The target is a DUF3303 domain-containing protein from Vibrio.

Target sequence: MYLLCRNKIMDYQVWRDYFNVNTISYEEAGLMIKSLWHEASSTQSEFNVFCMFKVCDPKKAKSFLNAPELIQQQTKAGVIEKEHHFLDELPHFIRH

Starting antibody Fv, numbered sequentially along each chain: VH: QVQLQESGPGLVKPSQTLSLTCSFSGFSLSTLLTGVGWIRQPSGKGLEWLAYIYDDGSPAYNPSLKSRLTISKDTSKNQVSLKITSVTAADTAVYFCARVDRAGTSYWGQGTLVTVSS VL: DIQMTQSTSSLSASVGDRVTITCRASQRFNKNVAWYQQKPGKAVKLLIYYASRLRSGVPSRFSGSGSGTDYTLTISSLQQEDFATYFCQQLDFGSYTFGQGTKLEIK

Backbone model:
């Protein structure tokens, strides 16, 4: 199971700094970071970051993502919109 | 294995720019959430973080020194550089470079002494 | 802006003693606190990360604990090689601040 997160952020450098030092908090919630992207059309006024996590504990991950403390931290990091998509890999798709 | 080595001028005159280079091996700055940082220690004093630069080139600077600091990387040479402008005697210290990752500041160089003196 | 305070600058102890070193954060977001050992002529060594996780290859007599603003490094039975200076570090909020250090000296 994977989690795809889209975060619309105010300032990439501020957000990246928070993300860099908080990865273990995500890991303890069963969320292992696999990759980061940004939307290719991102600008300073509209910046979307995409995070792909492997989900090792779905219950813990969902509880963590809804925690008031995390929401407060993400607001401080400049997150203004977010989407969470819990994903299963299709049976015929093989990554190389 | 992971190794980092600092190189610097040894002696710098007041008001000049201090330039430091970190050469490293055993890892790549292209690895996600991996960075290299600079920390200094004045003689007989504690450690002071200066700047960190991560895999995507995103820097973090100590706010008390930010106006004087520039950190940059050369991923192809496995090098990270730090510049400190307008140095004074207060900038005399041993300067360390170190790898930062999910475990914090996980590997350190031996340090290089920089003396600011007329 | 997070400040890390190590209120004890030096501590005397004997081999075999249990030693505790304390670090206090002025504020915090998470418990991303690390502990380092510094000896003259040697590279600084990471001991503990994320408050309580022991780095691979570090002897099990070292342990870390804490949450909120108060964090500790404990050496359960002091060895001759453990006499050194110990620093804590906070890695939060774009602040990577070290404590002032605690020098552990032989009695």
């Amino acid at each position: 199971m994977y989690l795809l997160c889209r975060n619309k952020i105010m300032d990439y450098q501020v957000w990246r700094d928070y993300f860099n030092v908080n990865t273990i908090s995500y890991e303890e919630a069963g969320l292992m970071i696999k990759s980061l992207w940004h939307e290719a059309s991102s600008t300073q006024s509209e910046f979307n970051v995409f995070c792909m996590f492997k989900v090792c504990d779905p219950k813990k991950a969902k509880s963590f993502l809804n925690a008031p403390e995390l929401i407060q931290q993400q607001t401080k990091a400049g997150v203004i919109e977010k989407e969470h998509h819990f994903l299963d890999e299709l049976p015929h798709f093989i990554r190389h | 294995q992971v190794q980092l080595q600092e190189s610097g001028p040894g002696l710098v005159k007041p008001s000049q720019t201090l330039s430091l280079t970190c050469s490293f091996s055993g890892f790549s700055l292209s690895t996600l959430l991996t960075g290299v940082g600079w920390i200094r220690q004045p003689s007989g004093k504690g450690l002071e973080w200066l700047a960190y630069i991560y895999d995507d080139g995103s820097p973090a600077y100590n706010p008390s020194l930010k106006s004087r600091l520039t950190i940059s990387k050369d991923t192809s040479k496995n090098q990270v550089s730090l510049k400190i402008t307008s140095v004074t005697a207060a900038d005399t210290a041993v300067y360390f470079c170190a790898r930062v990752d999910r475990a914090g500041t996980s590997y350190w160089g031996q340090g290089t002494l920089v003396t600011v003196s007329s | 802006d997070i400040q890390m305070t190590q209120s004890t600058s030096s501590l005397s102890a004997s081999v075999g003693d249990r030693v505790t070193i304390t670090c206090r954060a002025s504020q915090r977001f998470n418990k991303n606190v690390a502990w380092y050992q510094q000896k003259p002529g040697k590279a600084v060594k990471l001991l503990i990360y994320y408050a309580s996780r022991l780095r691979s290859g570090v002897p099990s007599r070292f342990s870390g604990s804490g949450s909120g603003t108060d964090y500790t490094l404990t050496i359960s039975s002091l060895q001759q090689e453990d006499f050194a200076t110990y620093f804590c570090q906070q890695l939060d909020f774009g602040s990577y601040t070290f404590g002032q250090g605690t020098k552990l000296e032989i009695k």

Every structure and binding outcome described here is a computational prediction, not a measurement.

Step 1. Do light Arg53→Tyr and Tyr96→Arg cost us anything in binding to the target?

Prediction: No, they bring a large gain in modelled binding. Light Arg53 forms a salt bridge with target Glu28, whereas tyrosine hydrogen-bonds to that residue and packs against both it and Ile24. At light 96, arginine replaces tyrosine's hydrogen bond and packing with a salt bridge to target Asp17. A ring may suit the partly nonpolar first site and a positive charge the second, but their contributions cannot be separated. This variant becomes the template, the design on which further replacements are made.

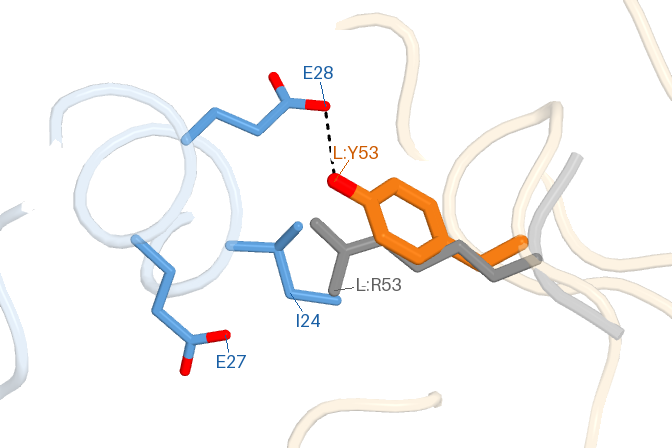
Light Arg53→Tyr near target Ile24, Glu27 and Glu28, with the old side chain gray, the new one orange and target residues blue. In every panel, a dashed line is a polar contact in that particular model; the discussion ignores those that don't recur across predictions.

Step 2. Would a variant with heavy Tyr54→Arg and light Arg96→Tyr be preferred over the template?

Prediction: No, the template is expected to bind far better and is kept. Heavy 54 stops resting against target Asn20, lies against Arg16 and takes over the salt bridge to Asp17, while light 96 returns to a hydrogen bond. Losing the heavy-chain ring, or putting a positive charge beside target Arg16, may outweigh the relocated bridge.

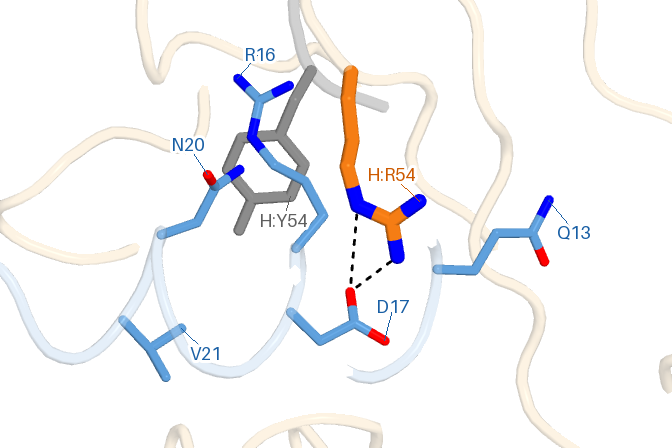
Heavy Tyr54→Arg near target Arg16, Asp17 and Asn20.

Step 3. Is this binder improved by heavy Tyr54→Arg with light Lys31→Arg, Tyr53→Arg and Asp92→Phe?

Prediction: It appears not; computed binding worsens sharply. Heavy Arg54 again pairs with target Asp17, and light Arg96 loses its own bridge there, suggesting that the two compete. Light 31 loses its bridge to target Glu28. New salt bridges from light Arg53 to target Glu27 and Glu28, and contact between light Phe92 and target Lys76, evidently do not compensate.

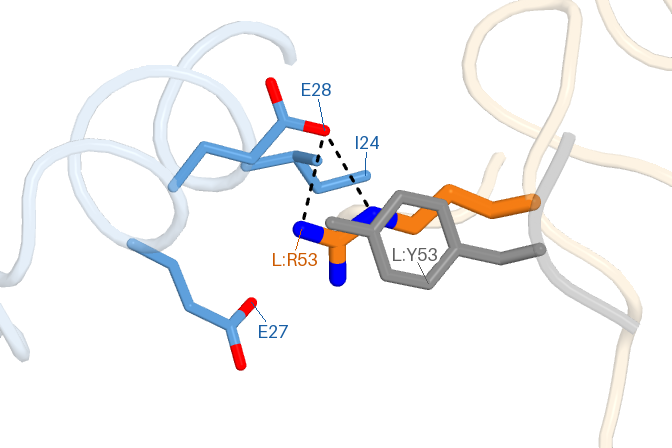
Light Tyr53→Arg near target Ile24, Glu27 and Glu28.

Step 4. Do heavy Leu32→Glu and Leu33→Phe, with light Asn32→Gly and Gly94→Asn, tend to improve or spoil binding?

Prediction: They tend to spoil it badly in the model. Heavy Leu32 lies against target Leu36, a nonpolar contact that glutamate does not keep. Light Gly32 has no side chain to reproduce asparagine's hydrogen bond to the target Val21 backbone. These losses are plausible causes, since heavy Phe33 still meets target Phe19 and Asn20, and light 94 keeps its backbone hydrogen bond to target Asp17.

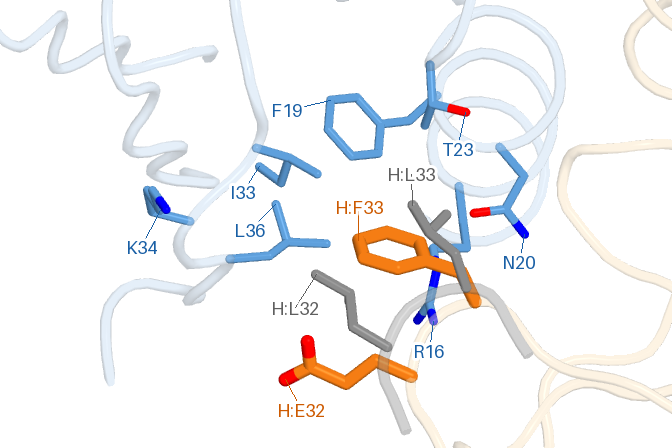
Heavy Leu32→Glu and Leu33→Phe near target Phe19, Asn20, Ile33 and Leu36.

Step 5. Do light Lys31→Arg and Phe93→Pro make the association less stable?

Prediction: Yes, it is predicted to be much less stable. Light Arg31 preserves the salt bridge to target Glu28. Light Phe93 spans target Tyr18, Lys76 and Ala77, whereas the compact proline meets Tyr18 and Val21. That shorter reach may matter, as may the lost packing between heavy Asp56 and target Arg16.

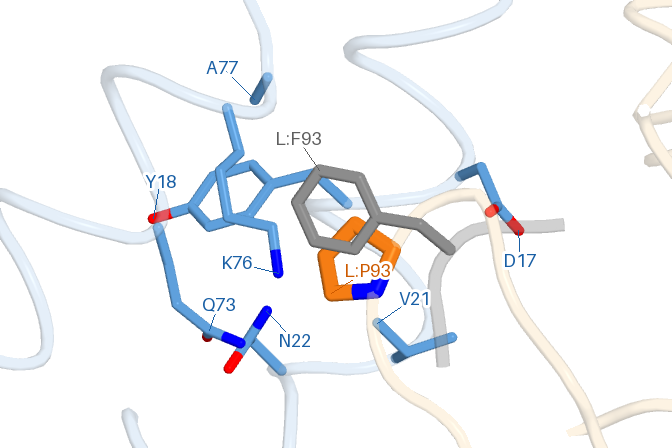
Light Phe93→Pro near target Tyr18, Val21, Lys76 and Ala77.

Step 6. Do light Phe93→His and Arg96→Leu damage binding?

Prediction: They do; predicted binding suffers greatly. The variant cannot be placed reliably on the target, so its contacts are unknown. Leucine cannot reproduce the salt bridge to target Asp17, and histidine offers a more polar ring to the patch around target Tyr18; either could contribute.

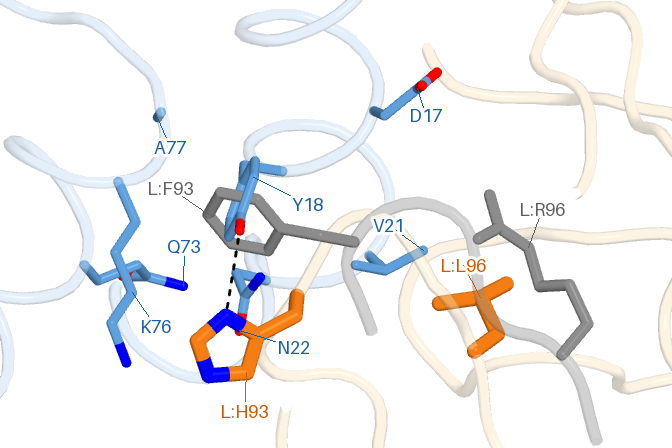
Light Phe93→His and Arg96→Leu with target Asp17, Tyr18 and Lys76.

Step 7. Is there a binding cost to heavy Leu33→His with light Tyr49→Trp, Phe93→Met and Arg96→Ser?

Prediction: Yes, a large one is predicted, and the geometry of the complex is uncertain. In the template, heavy Leu33 sits against target Phe19, Asn20 and Thr23, and light framework Tyr49 against target Ile24. Altering both, along with the ring at light 93 and the charge at light 96, may disturb too many sites together.

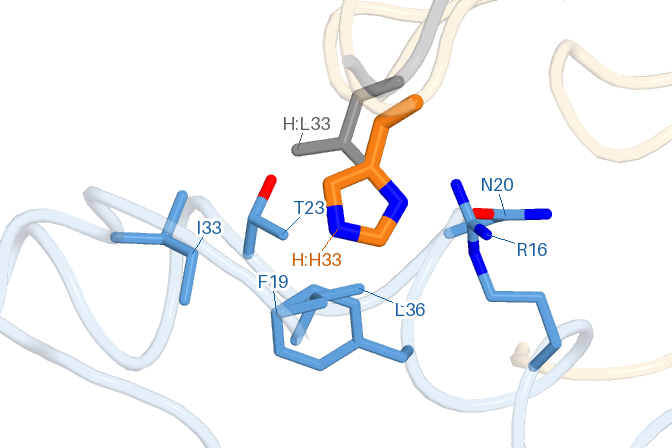
Heavy Leu33→His, overlaid on the template's pose, near target Phe19, Asn20 and Thr23.

Step 8. Would heavy Tyr54→Ser and Ser58→Asp with light Lys31→Asn and Phe93→Leu be preferred over the template?

Prediction: No, the template is modelled to bind far better. With no dependable arrangement for the variant, only the old contacts offer clues. Serine removes the ring beside target Asn20, asparagine the charge paired with target Glu28, and leucine the aromatic surface facing target Tyr18.

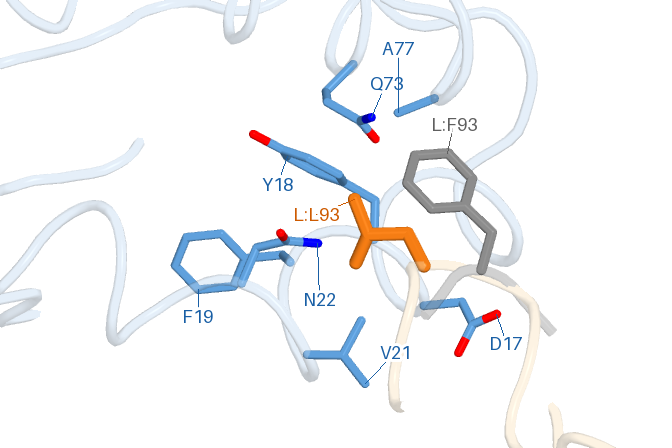
Light Phe93→Leu, overlaid on the template's pose, near target Tyr18, Val21 and Ala77.

Step 9. Is the binder improved by heavy Tyr54→Phe and Ser58→Arg?

Prediction: It appears not; expected binding falls steeply. Heavy Phe54 rests against target Asn20 as tyrosine does, and heavy Arg58 packs against target Tyr12, which serine only grazes. The contacts do not explain this result.

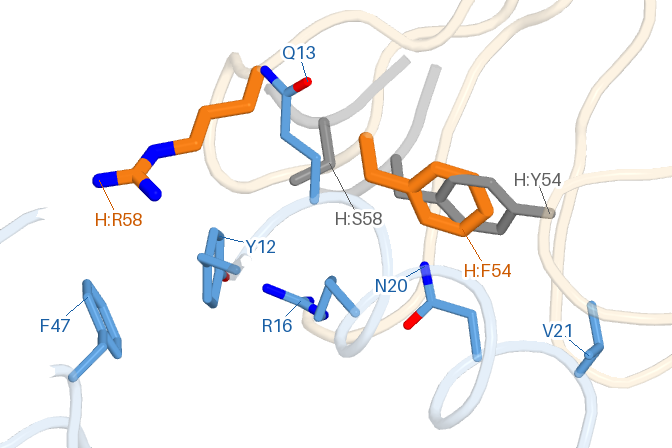
Heavy Tyr54→Phe and Ser58→Arg near target Tyr12, Arg16 and Asn20.

Step 10. Do heavy Tyr54→Leu and light Asn32→Leu tend to improve or spoil binding?

Prediction: They tend to spoil modelled binding severely, and no trustworthy complex emerges. A leucine side chain at light 32 cannot hydrogen-bond to the target Val21 backbone. At heavy 54, its branched shape may fit target Asn20 less well than a flat ring.

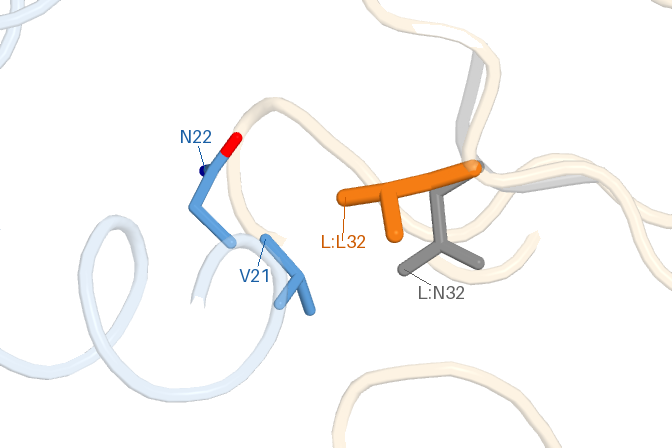
Light Asn32→Leu, overlaid on the template's pose, near target Val21 and Asn22.

Step 11. Do heavy Asp55→Gln and light Tyr53→Arg, Asp92→Ala and Phe93→Pro make the association less stable?

Prediction: No, computed stability is about the same, and the template stays. Heavy 55 trades its salt bridge with target Arg16 for a hydrogen bond, while light 53 trades ring contacts for bridges to target Glu27 and Glu28. Light Pro93 meets target Tyr18 and Val21 as in step 5, now without an overall penalty. Perhaps light Ala92 helps by removing a negative charge near target Asp17, though its effect is not isolated.

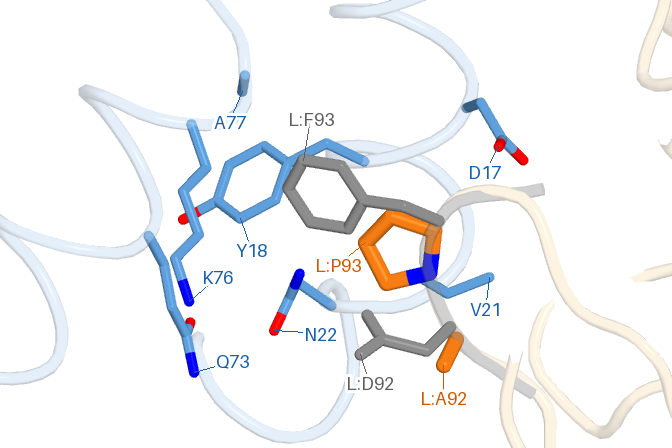
Light Asp92→Ala and Phe93→Pro near target Asp17, Tyr18 and Val21.

Step 12. Is binding damaged by heavy Leu33→Phe, Asp56→Thr and Arg102→Asp with light Tyr50→Val?

Prediction: It is; predicted binding suffers badly, and the new contacts cannot be assigned. In the template, heavy Asp56 pairs with target Arg16, and heavy Arg102 with target Glu27. The replacements remove the first charge and reverse the second, possibly causing repulsion. Valine is also much smaller than light Tyr50, which covers target Ile24, Ser25 and Glu28.

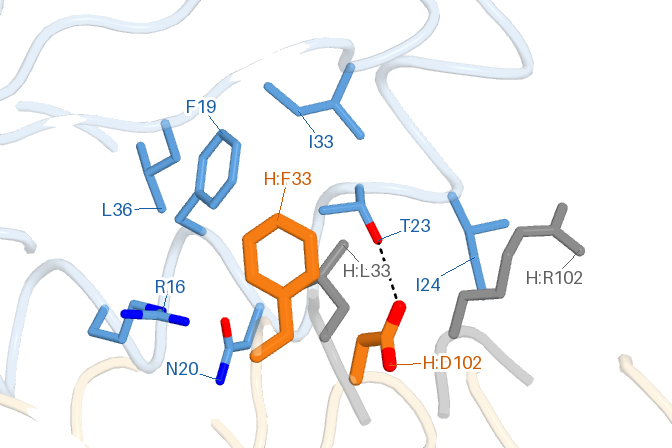
Heavy Leu33→Phe and Arg102→Asp with target Phe19, Thr23 and Ile24.

Step 13. Do heavy Arg102→Phe and light Phe93→Asp cost us anything in binding?

Prediction: Yes, much of the computed binding is lost, and the antibody's placement is unclear. Phenylalanine might mimic heavy Arg102's packing against target Ile24, but cannot form its bridge to Glu27. Aspartate at light 93 puts a charge where a nonpolar ring meets target Tyr18 and Ala77, probably a poor exchange.

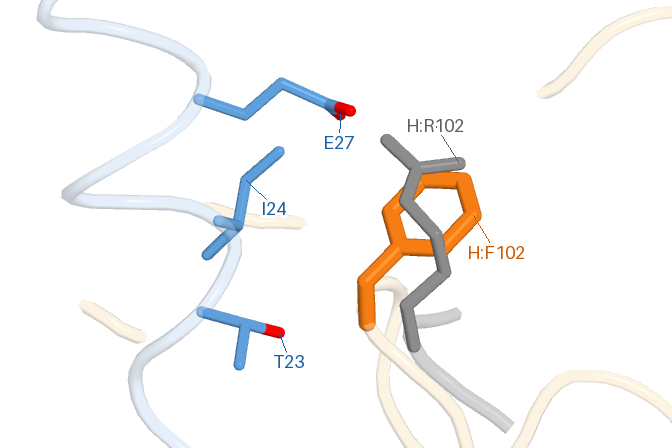
Heavy Arg102→Phe with target Thr23, Ile24 and Glu27.

Step 14. Would heavy Thr105→Phe with light Phe29→Tyr, Asp92→Ala and Phe93→Pro be preferred over the template?

Prediction: Yes, it is expected to bind better, and all four replacements enter the template. Light Tyr29 packs against target Val21, where phenylalanine has no lasting contact. Light Pro93 gives up target Lys76 and Ala77 to lie along Asp17, Tyr18 and Val21, and light Ala92 just brushes target Val21. Heavy 105 has no consistent target contact before or after.

The predicted gain comes although light Arg96 loses its salt bridge, and light Gly94 its backbone hydrogen bond, to target Asp17. A better nonpolar fit around target Val21, with less negative charge nearby, may compensate.

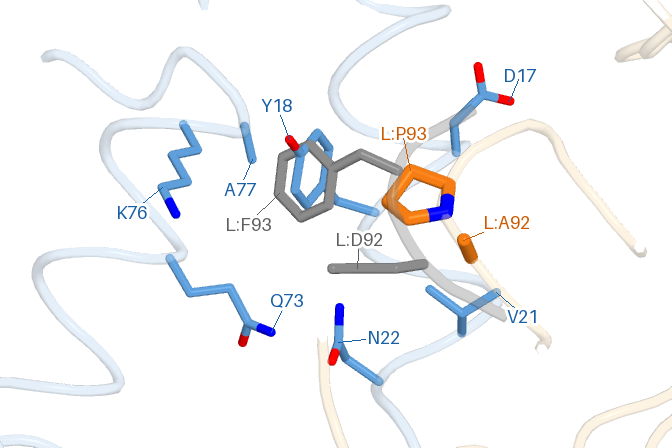
Light Asp92→Ala and Phe93→Pro near target Asp17, Tyr18, Val21 and Lys76.

Step 15. Is this binder improved by light Tyr29→Phe and Lys31→Arg?

Prediction: It appears not; modelled binding hardly changes, and the template is kept. Light Arg31 maintains the bridge to target Glu28, so either positive side chain seems to serve. Light Phe29 loses the contact with target Val21, suggesting that this contact alone does not account for the previous gain.

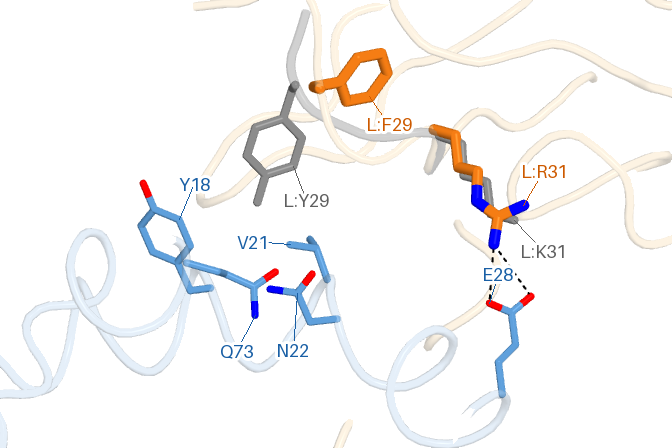
Light Tyr29→Phe and Lys31→Arg near target Val21, Asn22 and Glu28.

Step 16. Do heavy Tyr54→Trp and Ser58→Tyr, with light Gly94→Leu and Arg96→Asn, tend to improve or spoil binding?

Prediction: They tend to spoil predicted binding greatly. Heavy Trp54 still meets target Asn20, while heavy 58 exchanges a hydrogen bond to target Gln13 for packing against Tyr12 and Gln13. Light 94 still only grazes target Asp17, light 96 loses its faint contact with target Asn20 and Val21, and light Lys31 loses its bridge to target Glu28. The added bulk may shift the fit enough to break polar contacts.

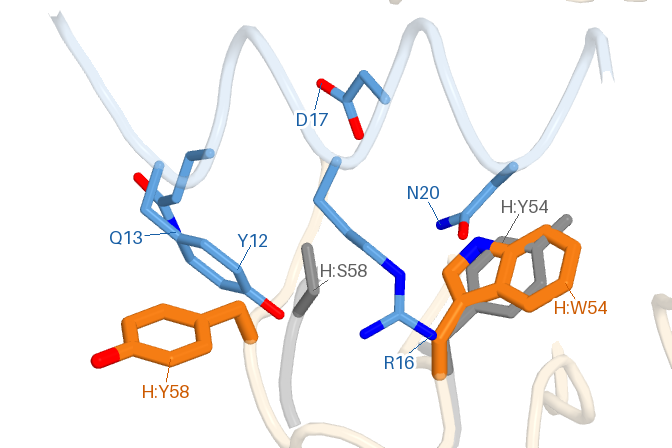
Heavy Tyr54→Trp and Ser58→Tyr near target Tyr12, Gln13 and Asn20.

The best design is the template from step 14, predicted to bind far better than the start through a confidently modelled interface. It carries heavy Thr105→Phe and light Phe29→Tyr, Arg53→Tyr, Asp92→Ala, Phe93→Pro and Tyr96→Arg.

Final sequence: VH: QVQLQESGPGLVKPSQTLSLTCSFSGFSLSTLLTGVGWIRQPSGKGLEWLAYIYDDGSPAYNPSLKSRLTISKDTSKNQVSLKITSVTAADTAVYFCARVDRAGFSYWGQGTLVTVSS VL: DIQMTQSTSSLSASVGDRVTITCRASQRYNKNVAWYQQKPGKAVKLLIYYASYLRSGVPSRFSGSGSGTDYTLTISSLQQEDFATYFCQQLAPGSRTFGQGTKLEIK

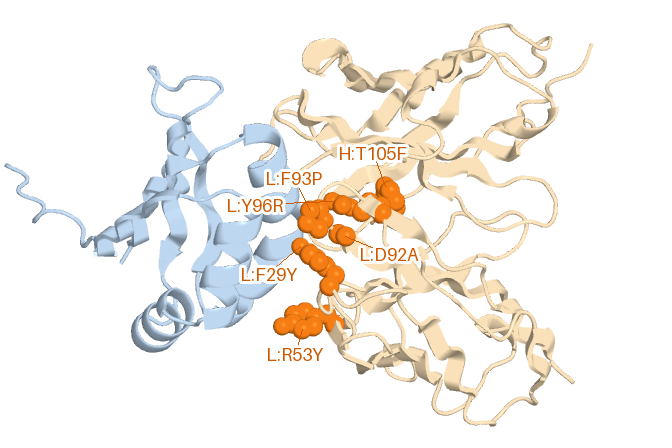
The whole final complex, with the target pale blue, the binder pale orange and side chains that differ from the start as orange spheres.

The predictions favor a binder that follows the target's helical surface from Tyr12 to Glu28 and complements its charges. Acidic heavy Asp55 and Asp56 face target Arg16, while positive side chains at heavy 102 and light 31 face target Glu27 and Glu28. Between them, the amides of light Asn30 and Asn32 hydrogen-bond to target Asn22 and the Val21 backbone.

For packing, they favor leucines at heavy 32 and 33 against target Leu36 and Phe19, tyrosine at heavy 54 against target Asn20, and tyrosines at light 49, 50 and 53 around target Ile24 and Glu28. Proline at light 93 suits target Tyr18 and Val21 in the variants that also have alanine at light 92.

They disfavor removing the charge at heavy 102, placing polar residues at light 93, and replacing heavy Leu33, heavy Tyr54, light Asn32 or light Arg96, even though Arg96 ends without its salt bridge. Every step combines replacements, so these preferences are inferred from recurring patterns and are not established for any single residue.